Sequence edits in a minibinder designed against an AraC effector-binding domain

The target was the AraC effector-binding domain-containing protein from Falsigemmobacter.

Target sequence: MYPVRVTTLETQPMLLMPWTGPYAEVEKGFEKLEEILAGARVFAPEVEAIVGIYLDDPSTTPPADQRADLGVLMSEILAAPEGMTPAELSPGRYAVLTHKGGFDSLMKAWCWFYEDWMPGSGEQIDDSRKPFELYADSMEPGIQPDDAEILICVPVAG

Starting minibinder sequence: SIEQLEQYLINFYKGLGRLTPHLIVISALYLVEDLEKVDLEDLSREALEAAFESFKVARDYAEGEDRERIQKMVDEVEAVLDERN

A model of the two together, with the target as the first chain:
């Protein structure tokens, strides 16, 4: 059981890097993302959060074919580094689950959100927008990866 | 250009609280590489102070040869700042 709130998110620029491979290995994708950003000197304050958008259903998609867009929310984009594409966060209503426990328990949080919380919530998933994760507090000094707060954001109608 | 590097250093310092430890270390290493190619005395005080403070944070997360390389730049930046009173 996880805290869930429904809120309205505003549009925001993103830089996204495509990543294909098992979602269980997605940390390798985030490491590659960080290398690209550092090499391009893309630093905060323009970088506001790390974002992961999972494009496939892992229960039906072979691990080697699983796709994600990995990237960052930006206050502004002047130029996209090689290997990254500008995009915009779709604005609107989202159900936002707060998760702590790192990558090991993240899939359980997604499953609970879709299978337990969403059916009883009175909300309806908006298929025109993609769900995503935000890594909002991983930047605090001394925060361990397993203690970082991950927000799971599922678009909902209205 | 020197002005671009100064802005990178200032942005890195201002944004430290929003970067992961891994990103802090690898970003510092890229900036150290940039700084090794210039005369540190050409940099503004603001940029040198940004480098000094941010690289101390990066050093504390870094290990092995990476830590040593960052520490060397911390020492070089400190020396220039001390000369400027």
């Amino acid at each position: 059981m996880y805290p869930v709130r429904v809120t309205t998110l505003e549009t925001q620029p993103m830089l996204l890097m495509p990543w294909t491979g098992p979602y269980a290995e997605v940390e390798k994708g985030f490491e590659k993302l960080e290398e690209i950003l550092a090499g391009a000197r893309v630093f905060a304050p323009e970088v506001e959060a790390i974002v992961g958008i999972y494009l496939d259903d892992p229960s039906t998609t072979p691990p080697a074919d699983q796709r994600a867009d990995l990237g960052v929310l930006m206050s502004e984009i002047l130029a996209a580094p090689e290997g990254m594409t500008p995009a915009e966060l779709s604005p609107g209503r989202y159900a936002v689950l707060t998760h702590k426990g790192g990558f090991d328990s993240l899939m359980k949080a997604w499953c609970w959100f879709y299978e337990d919380w969403m059916p009883g919530s009175g909300e309806q998933i908006d298929d025109s927008r993609k769900p995503f994760e935000l890594y909002a507090d991983s930047m605090e000094p001394g925060i361990q990866p397993d203690d970082a707060e991950i927000l799971i954001c599922v678009p909902v109608a209205g | 250009s020197i002005e671009q590097l100064e802005q990178y250093l200032i942005n890195f310092y201002k944004g430290l609280g929003r970067l992961t430890p891994h990103l802090i270390v690898i970003s510092a290493l890229y900036l150290v590489e940039d700084l090794e190619k210039v005369d540190l005395e050409d940099l503004s005080r603001e940029a040198l102070e940004a480098a000094f403070e941010s690289f101390k944070v990066a050093r504390d997360y870094a290990e092995g040869e990476d830590r040593e390389r960052i520490q060397k730049m911390v020492d070089e930046v400190e020396a220039v700042l001390d000369e400027r009173n």

All structures and changes in binding described here came from computational assessment of predicted interfaces, and none was measured.

The mutant G15I+L23K was computed to be unfavorable relative to the starting design and was dropped. Gly15, in the binder's first helix, had only grazed target Ala44 and Pro45, while Leu23, in its second helix, had rested against target Glu34 and Ala38. The mutant could not be placed reliably on the target. Isoleucine may have crowded the space left by glycine, or lysine may have put a charge into a largely nonpolar spot, but the effects could not be separated.

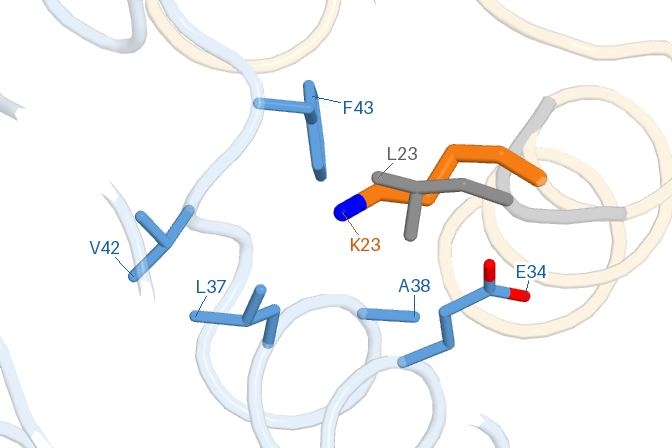
The L23K edit near target Glu34, Leu37, Ala38 and Phe43, with the old side chain in gray, the new one in orange and target residues in blue. These views use one predicted model apiece and draw its polar contacts as dashes; only those that persist from model to model count as bonds in the text.

R18Y was expected to reduce affinity, so the starting sequence remained the working design. Arg18, in the binder's first helix, had lain against target Ala44 and Met139 and formed a hydrogen bond to the backbone of Glu48. The model found no dependable binding arrangement with tyrosine. Its large, rigid ring may have been unable to follow the path of the flexible arginine.

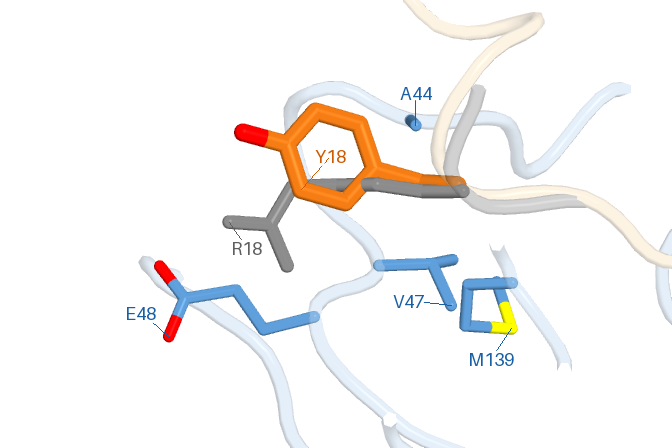
The R18Y edit beside target Ala44, Val47, Glu48 and Met139.

N11W+D34E underperformed in silico and was set aside. Asn11 of the binder's first helix had skimmed the target from Phe43 to Glu46, and Asp34 of the second helix had formed a salt bridge with target Arg41. The mutant's placement was too uncertain to assign new contacts. Tryptophan added considerable bulk, and glutamate kept the negative charge on a longer side chain; either could have disturbed the fit.

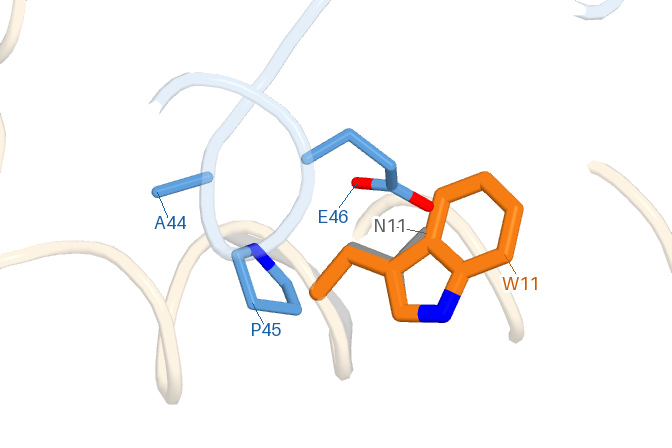
The N11W edit near target Ala44, Pro45 and Glu46, with the mutant laid onto the earlier design's pose.

The pair S27H+Y30W was expected to hurt binding and was not retained. Both positions lay in the binder's second helix, where Ser27 had touched target Phe43 and Tyr30 had covered target Ala38, Gly39 and Arg41. No trustworthy model of the complex emerged. Enlarging side chains on neighboring helical turns may have overfilled this face, although neither edit was tested alone.

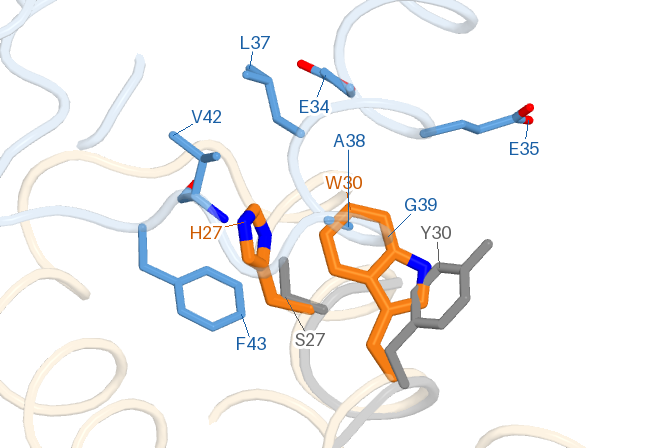
The S27H and Y30W edits near target Ala38, Gly39 and Phe43, with the mutant laid onto the earlier design's pose.

N11K+T20R left predicted binding about the same, and the working design stood. Binder Asn11 had made only glancing contact, as had Thr20 in the loop between the first and second helices. Lys11 now formed a salt bridge with target Glu46, and Arg20 formed one with target Glu34. These charge pairs brought no clear net benefit, perhaps because the cost of shedding water and ordering long side chains offset their attraction.

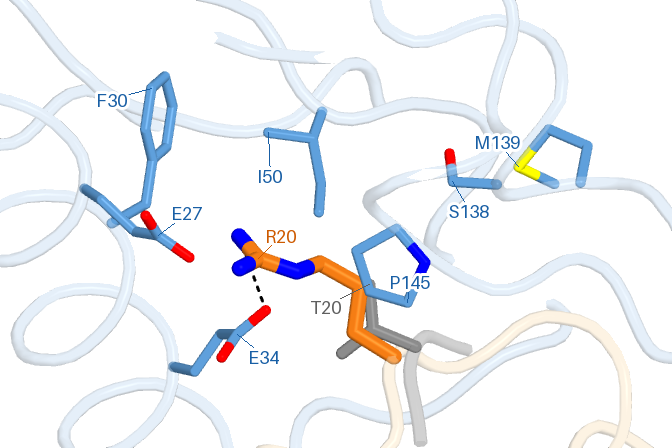
The T20R edit, shown with target Glu34, Ser138 and Met139.

H22R+L23F was expected to enhance affinity and became the working design. In the binder's second helix, His22 had simply leaned on target Glu34. Arg22 formed salt bridges with target Glu34 and Glu35, lay against Glu31 and hydrogen-bonded to its backbone. Phe23 preserved the leucine's contacts with target Glu34 and Ala38 and also reached Leu37 and Phe43. A positive group facing the acidic part of the target helix and an aromatic ring on the adjoining nonpolar patch both made chemical sense, but this mutant could not apportion the gain between them.

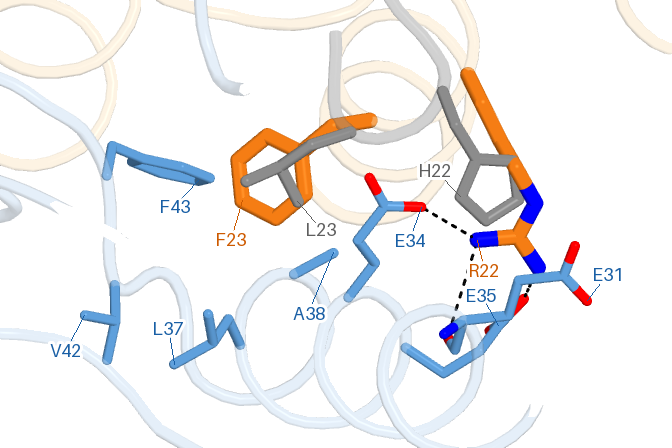
The H22R and L23F edits beside target Glu31, Glu34, Glu35, Leu37, Ala38 and Phe43.

G17K+R18H was computed to be roughly neutral and was not adopted. Gly17, in the binder's first helix, had brushed target Glu140 and Pro141, and Lys17 found no lasting partner. Binder Arg18, which in this working design rested on target Ala44, gave way to a histidine that contacted Glu48 and hydrogen-bonded to its backbone. Arginine thus appeared replaceable here, and the smaller, polar ring may have fitted where tyrosine had struggled, though the backgrounds differed.

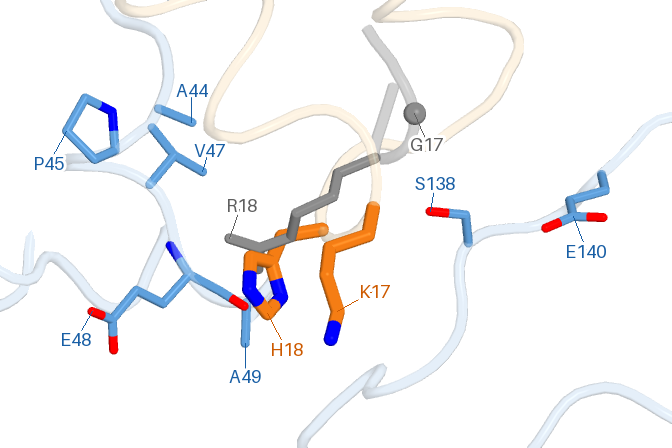
The G17K and R18H edits near target Ala44, Glu48 and Glu140.

L19F+D34E was computed to be unfavorable, leaving the working design unchanged. Leu19, in the binder's loop, had shared a backbone-to-backbone hydrogen bond with target Met139, whereas Phe19 lay against target Phe43 and Ala44. The glutamate at binder position 34 kept the salt bridge to target Arg41. Elsewhere, binder Asn11 met target Ala44, and binder Gly17 gained a main-chain hydrogen bond with target Glu140. These contacts did not readily explain the decline.

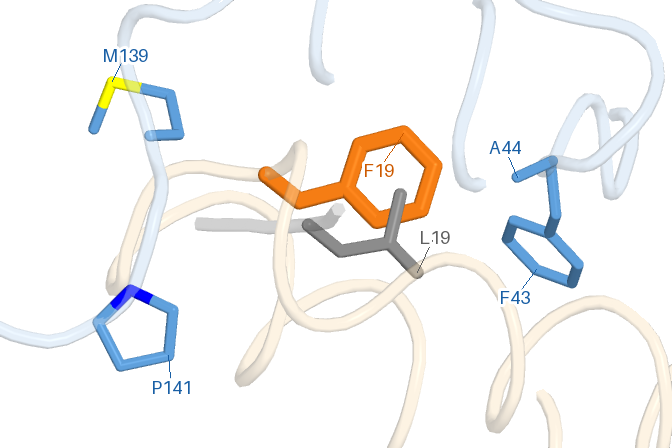
The L19F edit, shown with target Phe43, Ala44, Met139 and Pro141.

R22W+Y30R underperformed by a wide margin in silico and was discarded. Binder Arg22 had engaged target Glu31, Glu34 and Glu35, while binder Tyr30 had covered target Ala38, Gly39 and Arg41 and hydrogen-bonded through its backbone to Arg41. The mutant yielded no credible bound structure. Tryptophan could not reproduce the salt bridges, and the new arginine may have been repelled by target Arg41, so either edit could have contributed.

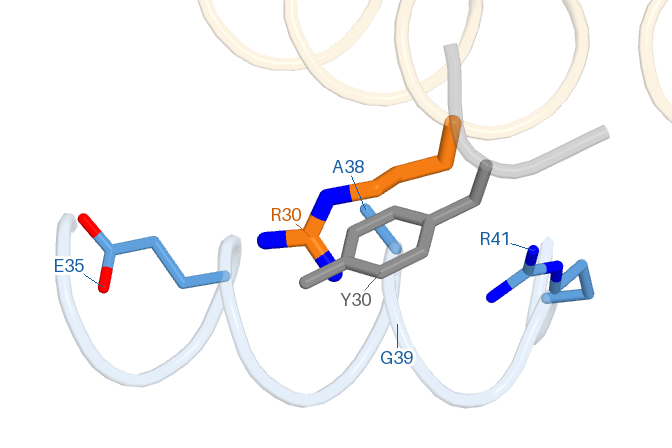
The Y30R edit near target Glu35, Ala38, Gly39 and Arg41.

Y30K was expected to have little effect on affinity, and the working design kept its tyrosine. Of the contacts made by binder Tyr30, lysine preserved only that with target Ala38. Meanwhile, binder Asn11 gained a hydrogen bond to target Glu46, and binder Ile26 settled against target Glu34 and Glu35, possibly compensating. Position 30 therefore seemed to tolerate a positive charge, which cast more suspicion on R22W in the preceding mutant, although lysine and arginine differ in shape.

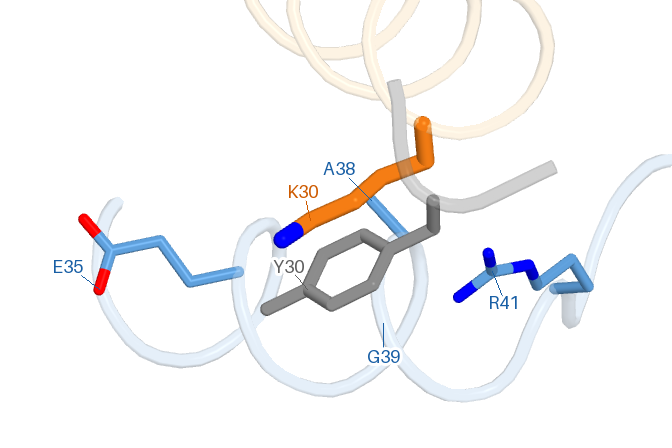
The Y30K edit beside target Glu35, Ala38, Gly39 and Arg41.

F23Y performed about as well in silico as the working design and did not replace it. Like the phenylalanine, binder Tyr23 lay against target Glu34, Leu37 and Ala38, but it exchanged the Phe43 contact for a hydrogen bond to the backbone of target Val42. The trade appeared even, suggesting that the shared aromatic ring mattered more than the hydroxyl group.

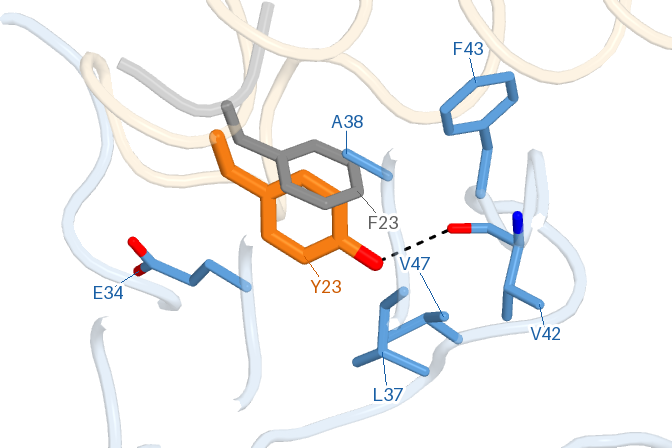
The F23Y edit among target Glu34, Leu37, Ala38, Val42 and Phe43.

For G17A, the computed change was negligible, and glycine was retained. Binder Gly17 had been in marginal contact with target Glu140 and Pro141, and alanine only brushed Pro141, while binder Asn11 gained a contact with target Phe43. Together with the earlier lysine, this suggested that the side chain at position 17 contributed little to the interface.

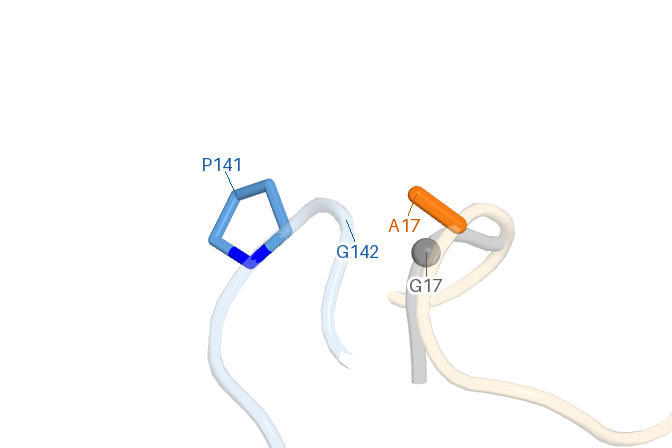
The G17A edit near target Pro141 and Gly142, with the old binder laid onto the new pose.

L19F alone outperformed the working design in silico and was carried forward. As before, this binder loop residue gave up its main-chain hydrogen bond with target Met139 and placed its ring against target Phe43 and Ala44. Burial of this nonpolar surface probably outweighed the lost bond. Because L19F+D34E had fared worse on the same background, the comparison implicated D34E in that decline. The longer glutamate may have held the salt bridge to target Arg41 in a less favorable geometry.

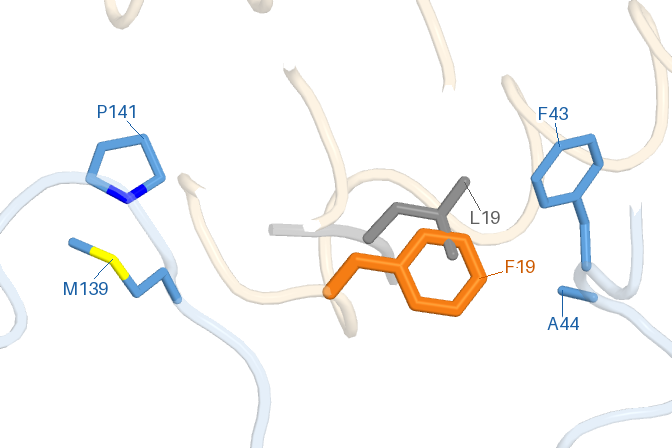
The L19F edit beside target Phe43, Ala44, Met139 and Pro141.

S27L was expected to help binding and joined the working design. Ser27, in the binder's second helix, had contacted only target Phe43, whereas leucine spanned Ala38 and Phe43. The surroundings also shifted: binder Tyr8 gained contact with Phe43, binder Phe12 and Leu31 lost it, and binder Arg18 lost a contact with target Glu48. Leucine, which is hydrophobic and favors helices, plausibly filled this nonpolar site better than the small, polar serine or the polar histidine tried earlier alongside Y30W.

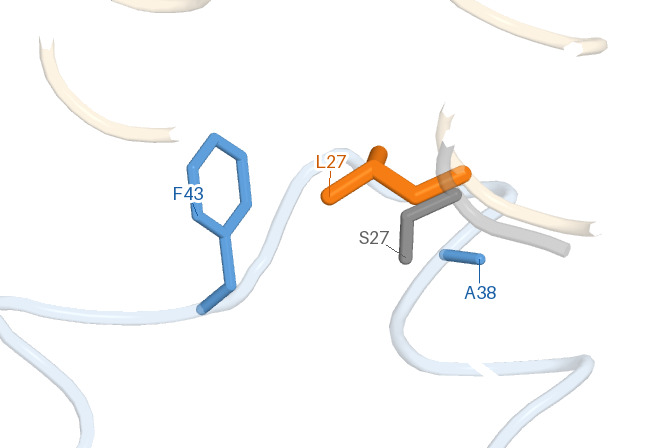
The S27L edit beside target Ala38 and Phe43.

T20S made no appreciable difference to predicted affinity and was not kept. In the working design, Thr20 of the binder's loop hydrogen-bonded to target Glu34, and serine did the same. With the hydroxyl group preserved, the methyl group of threonine appeared dispensable.

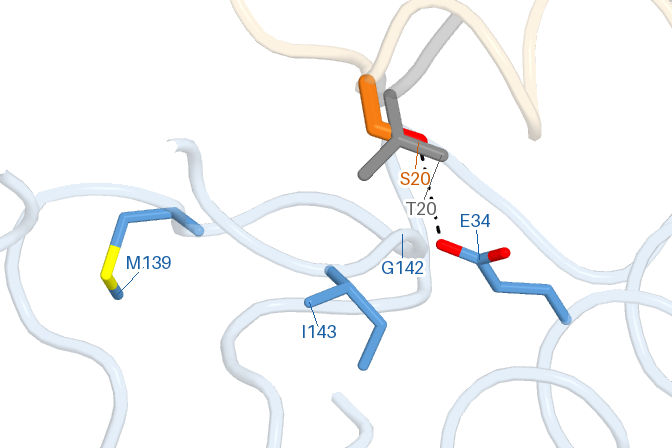
The T20S edit near target Glu34, Met139, Gly142 and Ile143.

R22G was expected to reduce affinity, so arginine stayed. Glycine at binder position 22 made no persistent contact with the target, forfeiting the salt bridges to target Glu34 and Glu35 and the interactions with Glu31. This single edit supported a contribution from Arg22 itself, although glycine may also have loosened the binder's second helix.

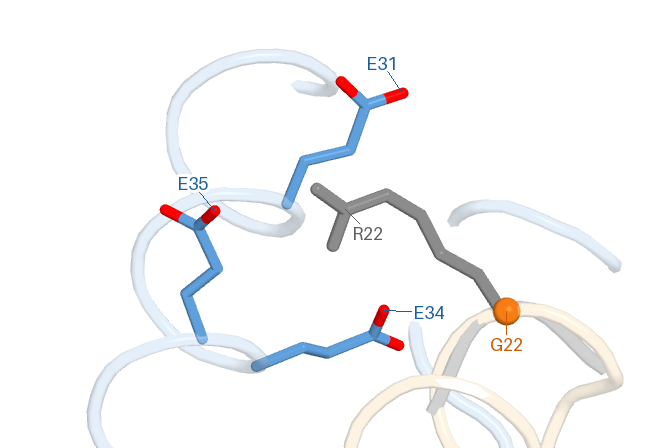
The R22G edit opposite target Glu31, Glu34 and Glu35.

The best design overall carried L19F+H22R+L23F+S27L. It far outperformed the starting design in silico, and its interface was predicted with confidence.

Final minibinder sequence: SIEQLEQYLINFYKGLGRFTPRFIVILALYLVEDLEKVDLEDLSREALEAAFESFKVARDYAEGEDRERIQKMVDEVEAVLDERN

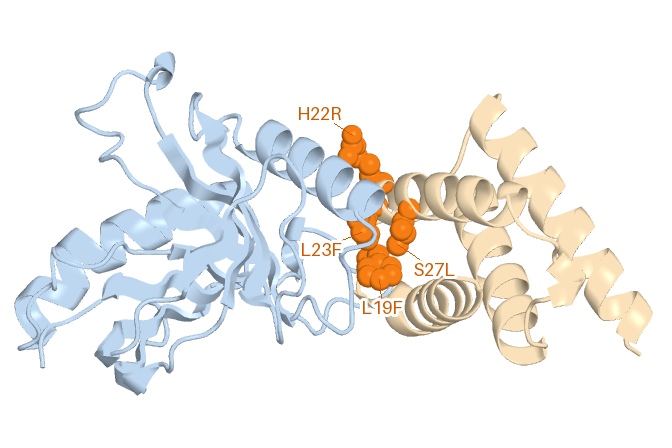
The whole final complex, with the target in pale blue, the binder in pale orange and the side chains that differ from the start as orange spheres.

Taken together, the predictions favored a binder that covered the nonpolar patch formed by target Leu37, Ala38, Phe43 and Ala44 and met the charges on either side of it. Coverage came from phenylalanine at binder position 19, phenylalanine or tyrosine at 23 and leucine at 27, supported by Tyr8 and Ile26. On one side, arginine at binder position 22 suited target Glu31, Glu34 and Glu35, with a small hydroxyl-bearing residue at 20 also reaching Glu34. On the other, aspartate at binder position 34 was preferred to glutamate as the partner for target Arg41, next to a position 30 that accepted tyrosine or lysine.

The predictions argued against removing Arg22, lengthening Asp34 or placing tyrosine at binder position 18. Isoleucine at 15, lysine at 23, histidine at 27, arginine at 30 and tryptophan at 11, 22 or 30 appeared only in unfavorable pairs, so they warranted caution without being individually ruled out. Added positive charges at binder positions 11, 17 and 20 brought no computed gain in the combinations tried, whereas fuller hydrophobic contact around target Phe43 was repeatedly favored.